The binder covers a surface of a leucine-rich repeat domain-containing protein from Hafnia paralvei made up of an exposed strand edge, the loops beside it and a neighboring helical patch.

Target sequence: MLLHQRTSSSSSQSNTRFLNLDNQQLECLDGIELNASLMGLSIYNNQLSSYPEQIGMLSELQVLNISCNQMTKIPDSIGQLRALEMLDLGHNRLSELPDTMGKLTQLIYLYLSNNSLTDIPATFSALRNLRYLNITDNHLTAIPEAVFAMSALEELRLYTTKYPFLQKKLAN

Starting minibinder, 64 residues: MDELTIKILPNGEVKVYLGKYTPEKEPYKKLNSIEEALEWVPEFSKVDPEHAEVLKRVLETKLQ

A model of the two together, with the target as the first chain:
Amino acid sequence: MLLHQRTSSSSSQSNTRFLNLDNQQLECLDGIELNASLMGLSIYNNQLSSYPEQIGMLSELQVLNISCNQMTKIPDSIGQLRALEMLDLGHNRLSELPDTMGKLTQLIYLYLSNNSLTDIPATFSALRNLRYLNITDNHLTAIPEAVFAMSALEELRLYTTKYPFLQKKLAN
Amino acid sequence: MDELTIKILPNGEVKVYLGKYTPEKEPYKKLNSIEEALEWVPEFSKVDPEHAEVLKRVLETKLQ
């Protein structure tokens, strides 16, 4: 799977259900036409500071890669993407995630690495199809409890609770 | 402790990796079943109690 390897796909001309916008220095998606029938969209390695709300119309989207951007927030509207099976939000500047991501119950792959997350929403306990979760390189001080409801997990990558001194220092 | 990677294969094998994961990395421990992995957890806890607790709880989700 192309997004499993985080490599850009070939031109959209050979696959009209997948659009590759990788590495184009995009700051937004203004002026880019998104076909409502897209099943896959990659905006890997751009300069997005905000989640592009235009994505919300893509009700058939199964694969979304917006990793390696500069986003600080993911809005509640991401929960509209009910068909998502793969979501890559890695290498952004996220400190929290919206509760509505718990509605993405078709997710099999979730990549959240290299952000500033201190937790994940309790609603993630609904992600019962999740097989692959990567939350490495964040600011977690404990494993989020929702992980232990993800009974389909086959691969878990996490940055352990190795910051006990930070927890202790903050408590003092 | 560094990164923890846990892989549970369809055949029931459990692979535990410590430190930065790469596809070529050899597992820190390879176990043939969920049950065998649970039996190993106390030994793992002697060296890495925090990762051992995470492993235990993940494995327990497979018994329900």

The binder's first strand pairs with the target's backbone from E154 to L158, while its second helix lies across target I143 and F148. Every swap is made in the binder, and residues numbered above 64 belong to the target. Each trial starts from the template, the best design so far, and is judged against it. All structures and effects on binding come from computation, not measurement.

## Trial 1

Binder D2, in a loop, only grazes target T160 and K162. What does swapping D to G at position 2 do?

The variant outperforms in silico and becomes the template. G2 forms a backbone hydrogen bond with T160, perhaps because glycine's flexibility lets the strand pairing extend.

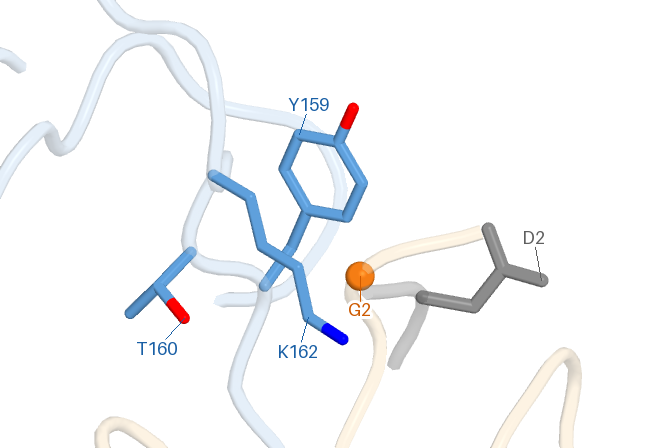
D to G at position 2, with the old side chain in gray, the new residue in orange and target Y159, T160 and K162 in blue. Only one of the repeated predictions is pictured each time, with dashes for its possible hydrogen bonds; the discussion ignores those that don't recur across predictions.

## Trial 2

Binder E3 rests on target T136 near the like-charged D137, L4 pairs with and packs against L158, and K7 lies against E155. How does this strand take E to I at position 3, L to W at position 4 and K to H at position 7?

The predicted effect is strongly negative, and no reliable bound arrangement emerges. Tryptophan may be too bulky beside L158, though its effect is not isolated.

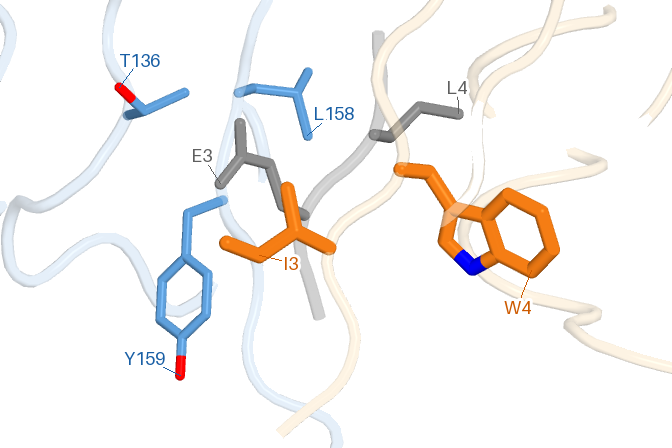
E to I at position 3 and L to W at position 4, overlaid on the template's pose by target T136, L158 and Y159.

## Trial 3

E50, in the binder's second helix, brushes target T160, T161 and K162. What follows from E to V at position 50?

This swap underperforms in silico. V50 meets target Q167 and binder K20 gains a salt bridge to D137, so the contacts do not explain the setback.

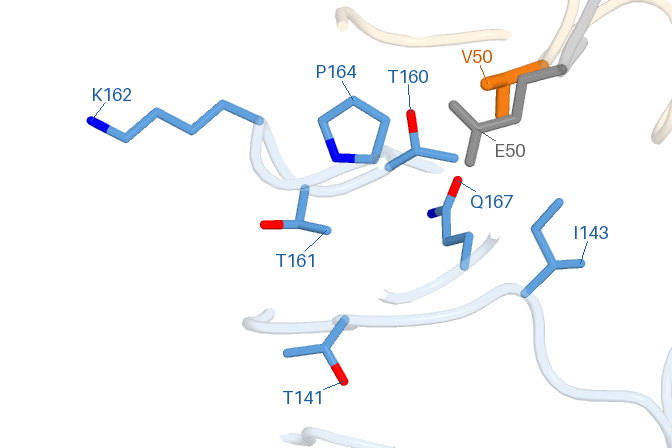
E to V at position 50, with target T160, T161, K162 and Q167.

## Trial 4

Binder G2 and I8 bond to the backbones of target T160 and E154, and K7 leans on E155. What comes of G to S at position 2, K to Y at position 7 and I to T at position 8?

The predicted effect is negative. Y7 and T8 add hydrogen bonds to E155 and L153, and binder P10 reaches E154. However, S2 and binder H51 no longer bond to T160, and V58 leaves F148. These losses may outweigh the gains.

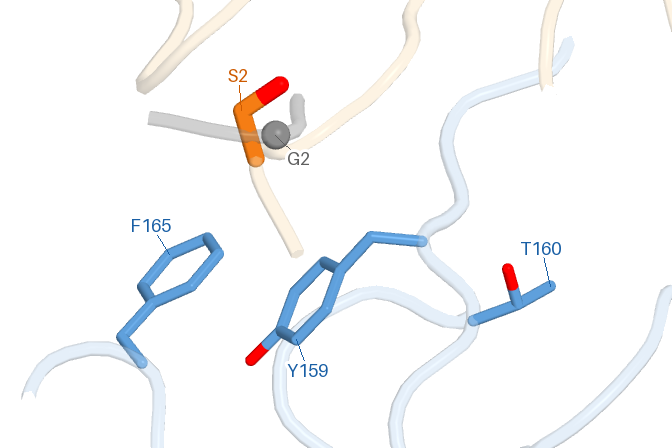
G to S at position 2, with target Y159, T160 and F165.

## Trial 5

Binder L4 sits against target L158. On the second helix, R57 forms a salt bridge with E145 and covers F148, while K62 bonds to the S151 and L153 backbones. How do L to H at position 4, R to I at position 57 and K to I at position 62 fare?

They underperform badly in silico, leaving the binder's placement uncertain. Isoleucine cannot supply either polar interaction, and histidine is less hydrophobic than leucine, so any of the swaps could contribute.

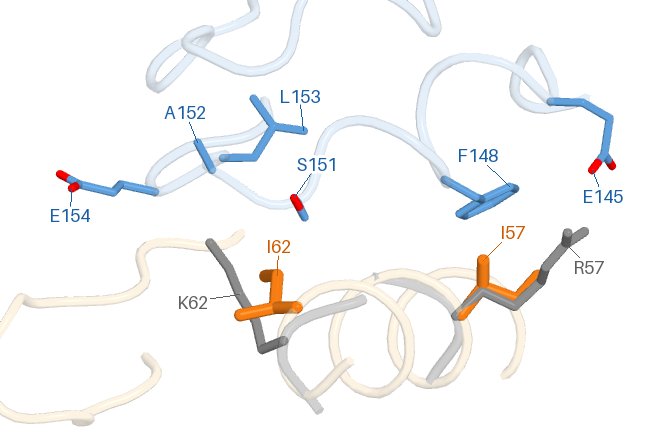
R to I at position 57 and K to I at position 62, overlaid on the template's pose by target E145, F148, S151 and L153.

## Trial 6

Binder G2 bonds to target T160, R57 engages E145 and F148, and K62 reaches S151 and L153. What happens with G to N at position 2, R to Q at position 57 and K to E at position 62?

The predicted effect is large and negative, with no dependable model of the complex. Plausibly, glutamine forfeits the salt bridge and glutamate cannot donate hydrogen bonds to backbone carbonyls as lysine does.

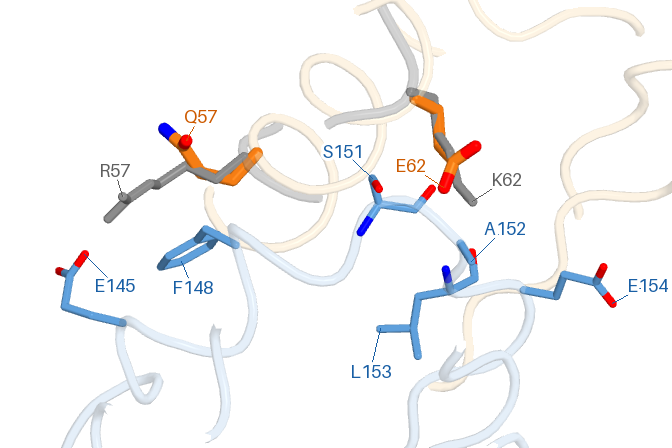
K to E at position 62 and R to Q at position 57, with target E145, F148, S151 and L153.

## Trial 7

Binder K7 contacts target E155, I8 pairs with E154, and Y21 reaches from a loop to R157. What is the result of K to N at position 7, I to V at position 8 and Y to D at position 21?

The variant underperforms by a wide margin in silico and cannot be placed with confidence. All three side chains shrink, which may strip packing from the paired strands.

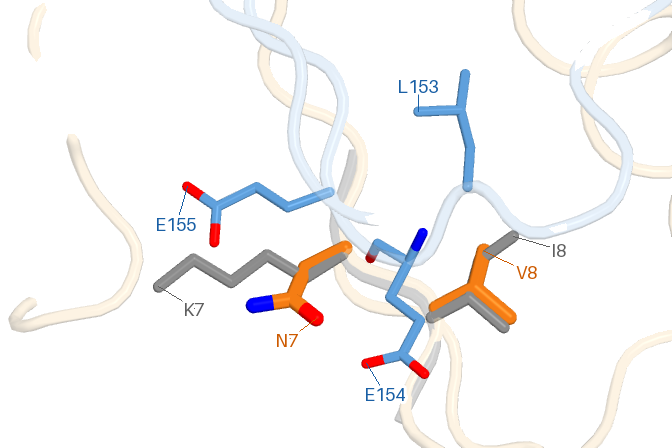
K to N at position 7 and I to V at position 8, overlaid on the template's pose by target L153, E154 and E155.

## Trial 8

Binder K7 touches target E155, Y21 touches R157, and R57 holds E145 and F148. Where do K to D at position 7, Y to Q at position 21 and R to G at position 57 lead?

Their predicted effect is sharply negative, and the interface is unresolved. Aspartate might repel E155, while glycine removes the arginine's contacts and tends to loosen helices.

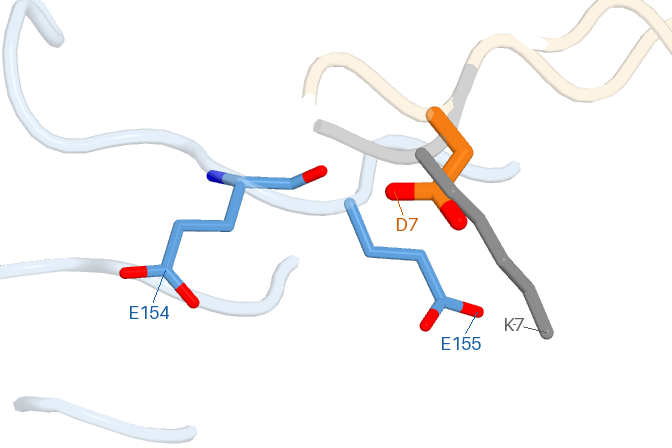
K to D at position 7, with target E154 and E155.

## Trial 9

Binder L4 and I6 pair with target L158 and L156, and R57 spans E145 and F148. What do L to F at position 4, I to W at position 6 and R to F at position 57 bring?

In silico, the design underperforms heavily, with no trustworthy docking. Large rings may crowd the strand pairing, and phenylalanine offers E145 no opposite charge.

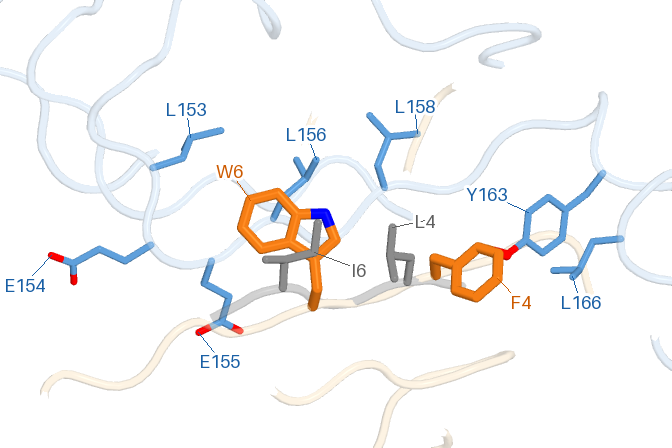
I to W at position 6 and L to F at position 4, with target L156, L158, Y163 and L166.

## Trial 10

Along the binder's second helix, H51 hydrogen-bonds to target T160, V54 touches I143, and T61 rests on F148 and S151. How does it respond to H to A at position 51, V to I at position 54 and T to A at position 61?

The predicted effect is positive, and all three swaps enter the template. A51 has no lasting contact and A61 only skims the target, but I54 reaches L158 as well as I143. Binder E3 and E50 gain packing on Y159 and T160. Isoleucine may fill a hydrophobic gap, although no swap is tested alone.

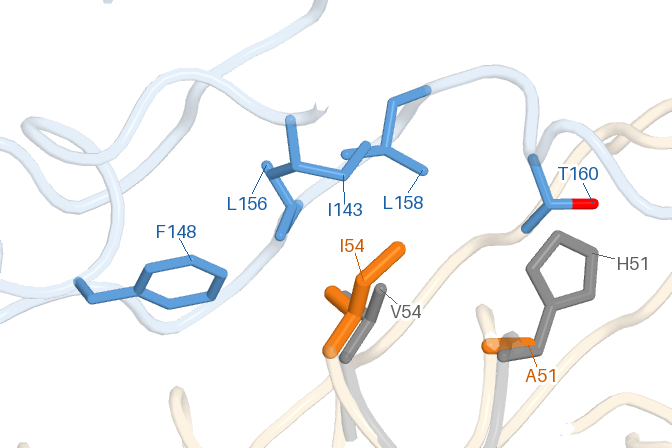
V to I at position 54 and H to A at position 51, with target I143, L158 and T160.

## Trial 11

Binder G2 bonds to target T160, R57 meets E145 and F148, and A61 skims F148 and S151. What about G to R at position 2, R to K at position 57 and A to S at position 61?

This set underperforms severely in silico. R2 keeps the backbone bonds, S61 remains in light contact and binder M1 finds Y159. K57 stays on F148 but lacks the salt bridge, and I54 loses L158. Positive charge alone may therefore be insufficient at position 57.

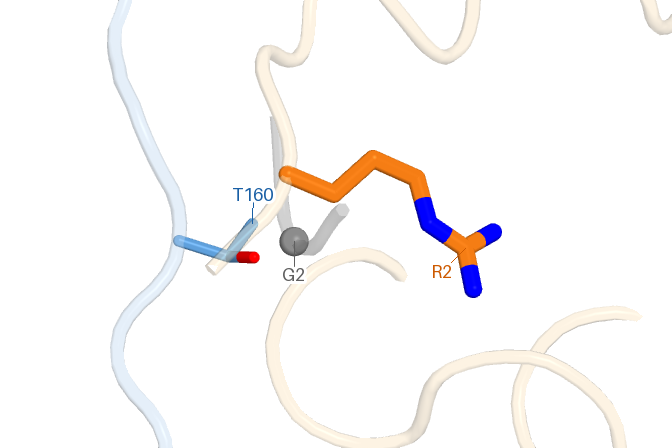
G to R at position 2, with target T160.

## Trial 12

Binder A51 has no steady partner, I54 nestles against target I143 and L158, and A61 grazes F148 and S151. How do A to I at position 51, I to E at position 54 and A to L at position 61 turn out?

The predicted effect is strongly negative, without a credible bound structure. Putting a charge between hydrophobic side chains is a likely cause, though added bulk at the other positions could matter.

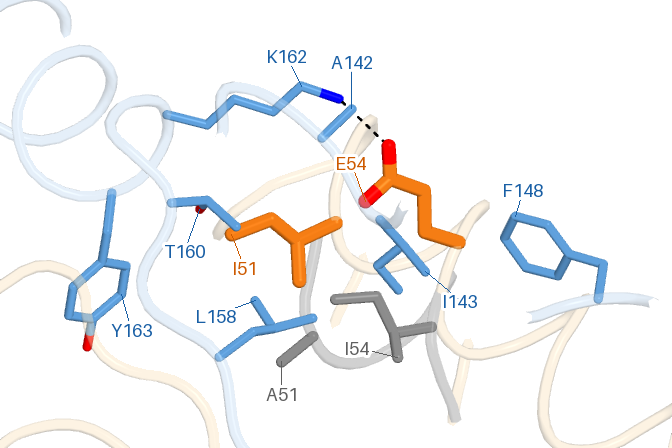
I to E at position 54 and A to I at position 51, with target I143, L158 and T160.

## Trial 13

Binder Y21 lies against target R157. What is the effect of Y to E at position 21?

The swap underperforms in silico. Despite its complementary charge, E21 makes no persistent target contact, suggesting that a broad ring suits this arginine better than a flexible acid.

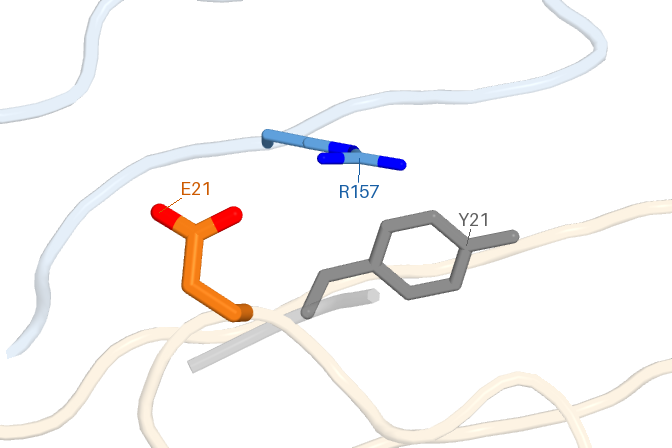
Y to E at position 21, with target R157.

## Trial 14

Binder L4 and I6 pair with target L158 and L156, while R57 contacts E145 and F148. What results from L to F at position 4, I to V at position 6 and R to N at position 57?

The predicted effect is markedly negative, and the binder finds no convincing seat. Short, neutral asparagine cannot keep the salt bridge, and the reshaped strand side chains may also fit poorly.

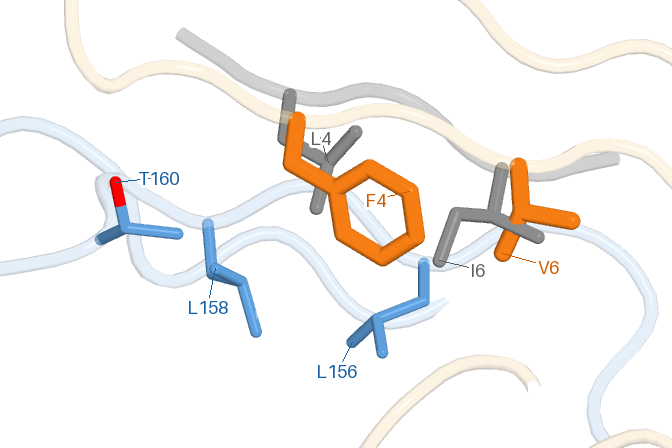
L to F at position 4 and I to V at position 6, with target L156, L158 and T160.

## Trial 15

Binder E3 now touches target T136 and Y159 and forms a salt bridge with R157. How does E to Y at position 3 compare?

The predicted effect is about neutral, so the template keeps E3. Y3 retains the packing and trades the salt bridge for contact and a hydrogen bond with D137, apparently an even exchange.

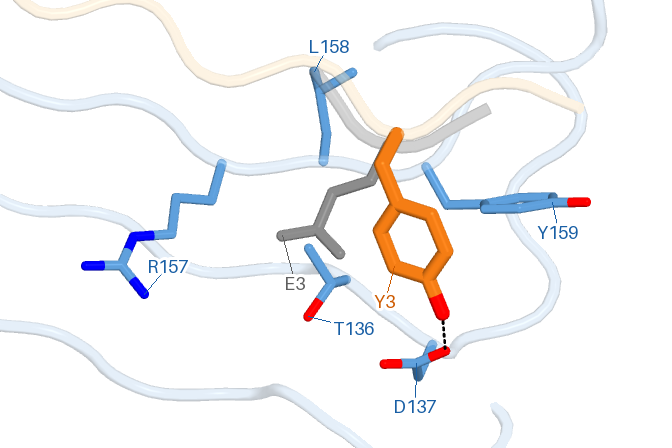
E to Y at position 3, with target T136, D137, R157 and Y159.

## Trial 16

Binder G2 bonds to target T160, I54 contacts I143 and L158, and A61 brushes F148 and S151. What follows G to E at position 2, I to T at position 54 and A to I at position 61?

The variant greatly underperforms in silico. E2 keeps the backbone pairing, while I61 and binder M1 add packing. However, T54 misses L158 and binder E50 leaves T160. The smaller, more polar residue at position 54 is a plausible but unproven cause.

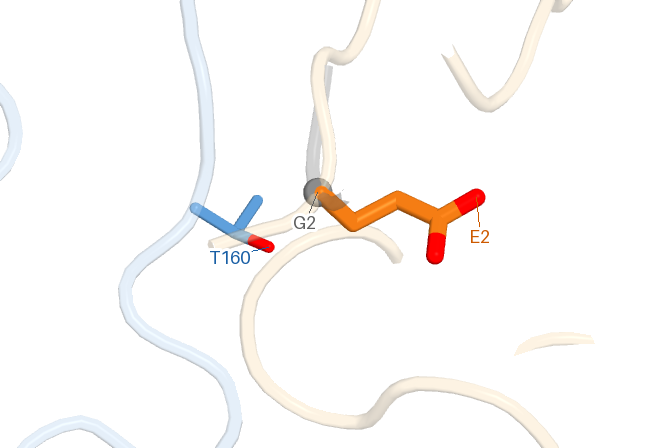
G to E at position 2, with target T160.

## Trial 17

The ring of binder Y21 rests on target R157. What happens on swapping Y to F at position 21?

The two designs perform about equally in silico, and Y21 stays. F21 contacts R157 too, so the ring probably matters more than the hydroxyl.

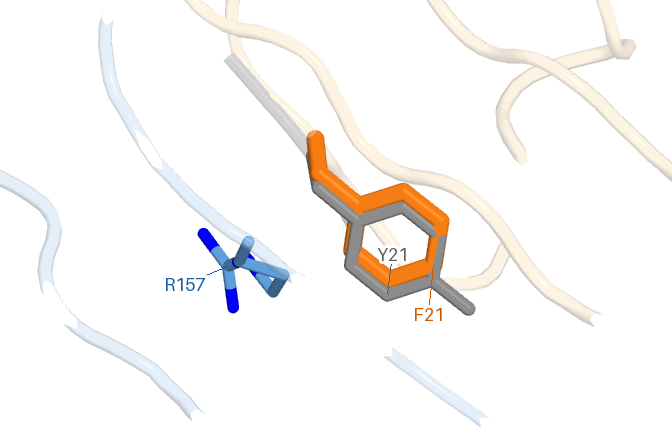
Y to F at position 21, with target R157.

## Trial 18

Binder S45, in the first helix, and E53, in the second, lack steady target contacts, while E50 touches target T160. What comes of S to A at position 45, E to V at position 50 and E to Y at position 53?

The combination outperforms in silico and becomes the template. A45 stays out of contact, V50 touches T160 and Q167, and Y53 settles among I143, F148, L166 and L170. Covering that hydrophobic patch may explain the gain, since V50 alone underperforms in trial 3. That template differs, however, and Y53 is never isolated.

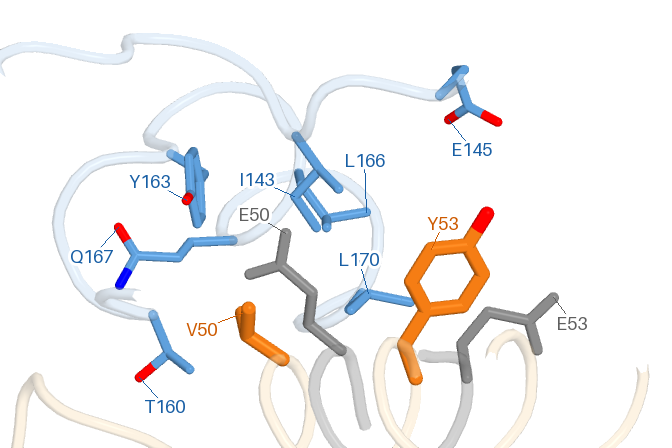
E to V at position 50 and E to Y at position 53, with target I143, T160, L166, Q167 and L170.

## What the target wants

The best design carries the swaps of trials 1, 10 and 18, and far outperforms the start in silico.

Its sequence: MGELTIKILPNGEVKVYLGKYTPEKEPYKKLNSIEEALEWVPEFAKVDPVAAYILKRVLEAKLQ

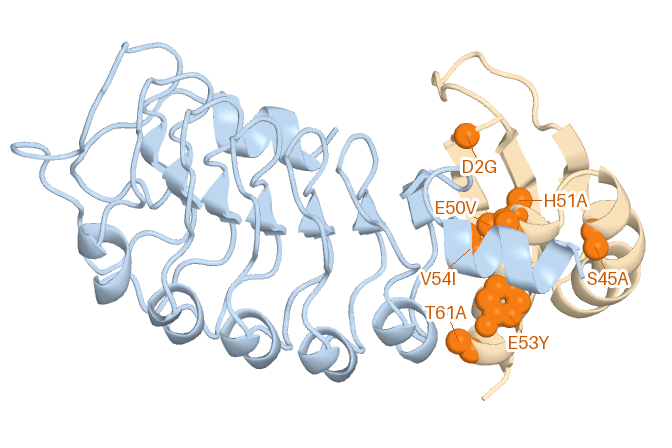
The whole final complex, with the target in pale blue, the binder in pale orange and side chains that differ from the start as orange spheres.

The predictions favor a strand whose backbone at positions 2, 4, 6 and 8 pairs with target T160, L158, L156 and E154. Glycine is preferred to aspartate at position 2, and the best design retains L4, I6, K7 and I8. Position 3 accepts glutamate or tyrosine, and position 21 favors an aromatic ring against target R157.

On the helix, the favored design sets hydrophobic Y53 and I54 against target I143, F148, L158, L166 and L170. Beside them, R57 bridges to E145 and K62 bonds to the S151 and L153 backbones.

The predictions argue against an acid at position 21, polar residues at position 54, rings at position 4, and replacing R57 or K62. Only the first of these warnings rests on a single swap; the others come from combinations and are less certain.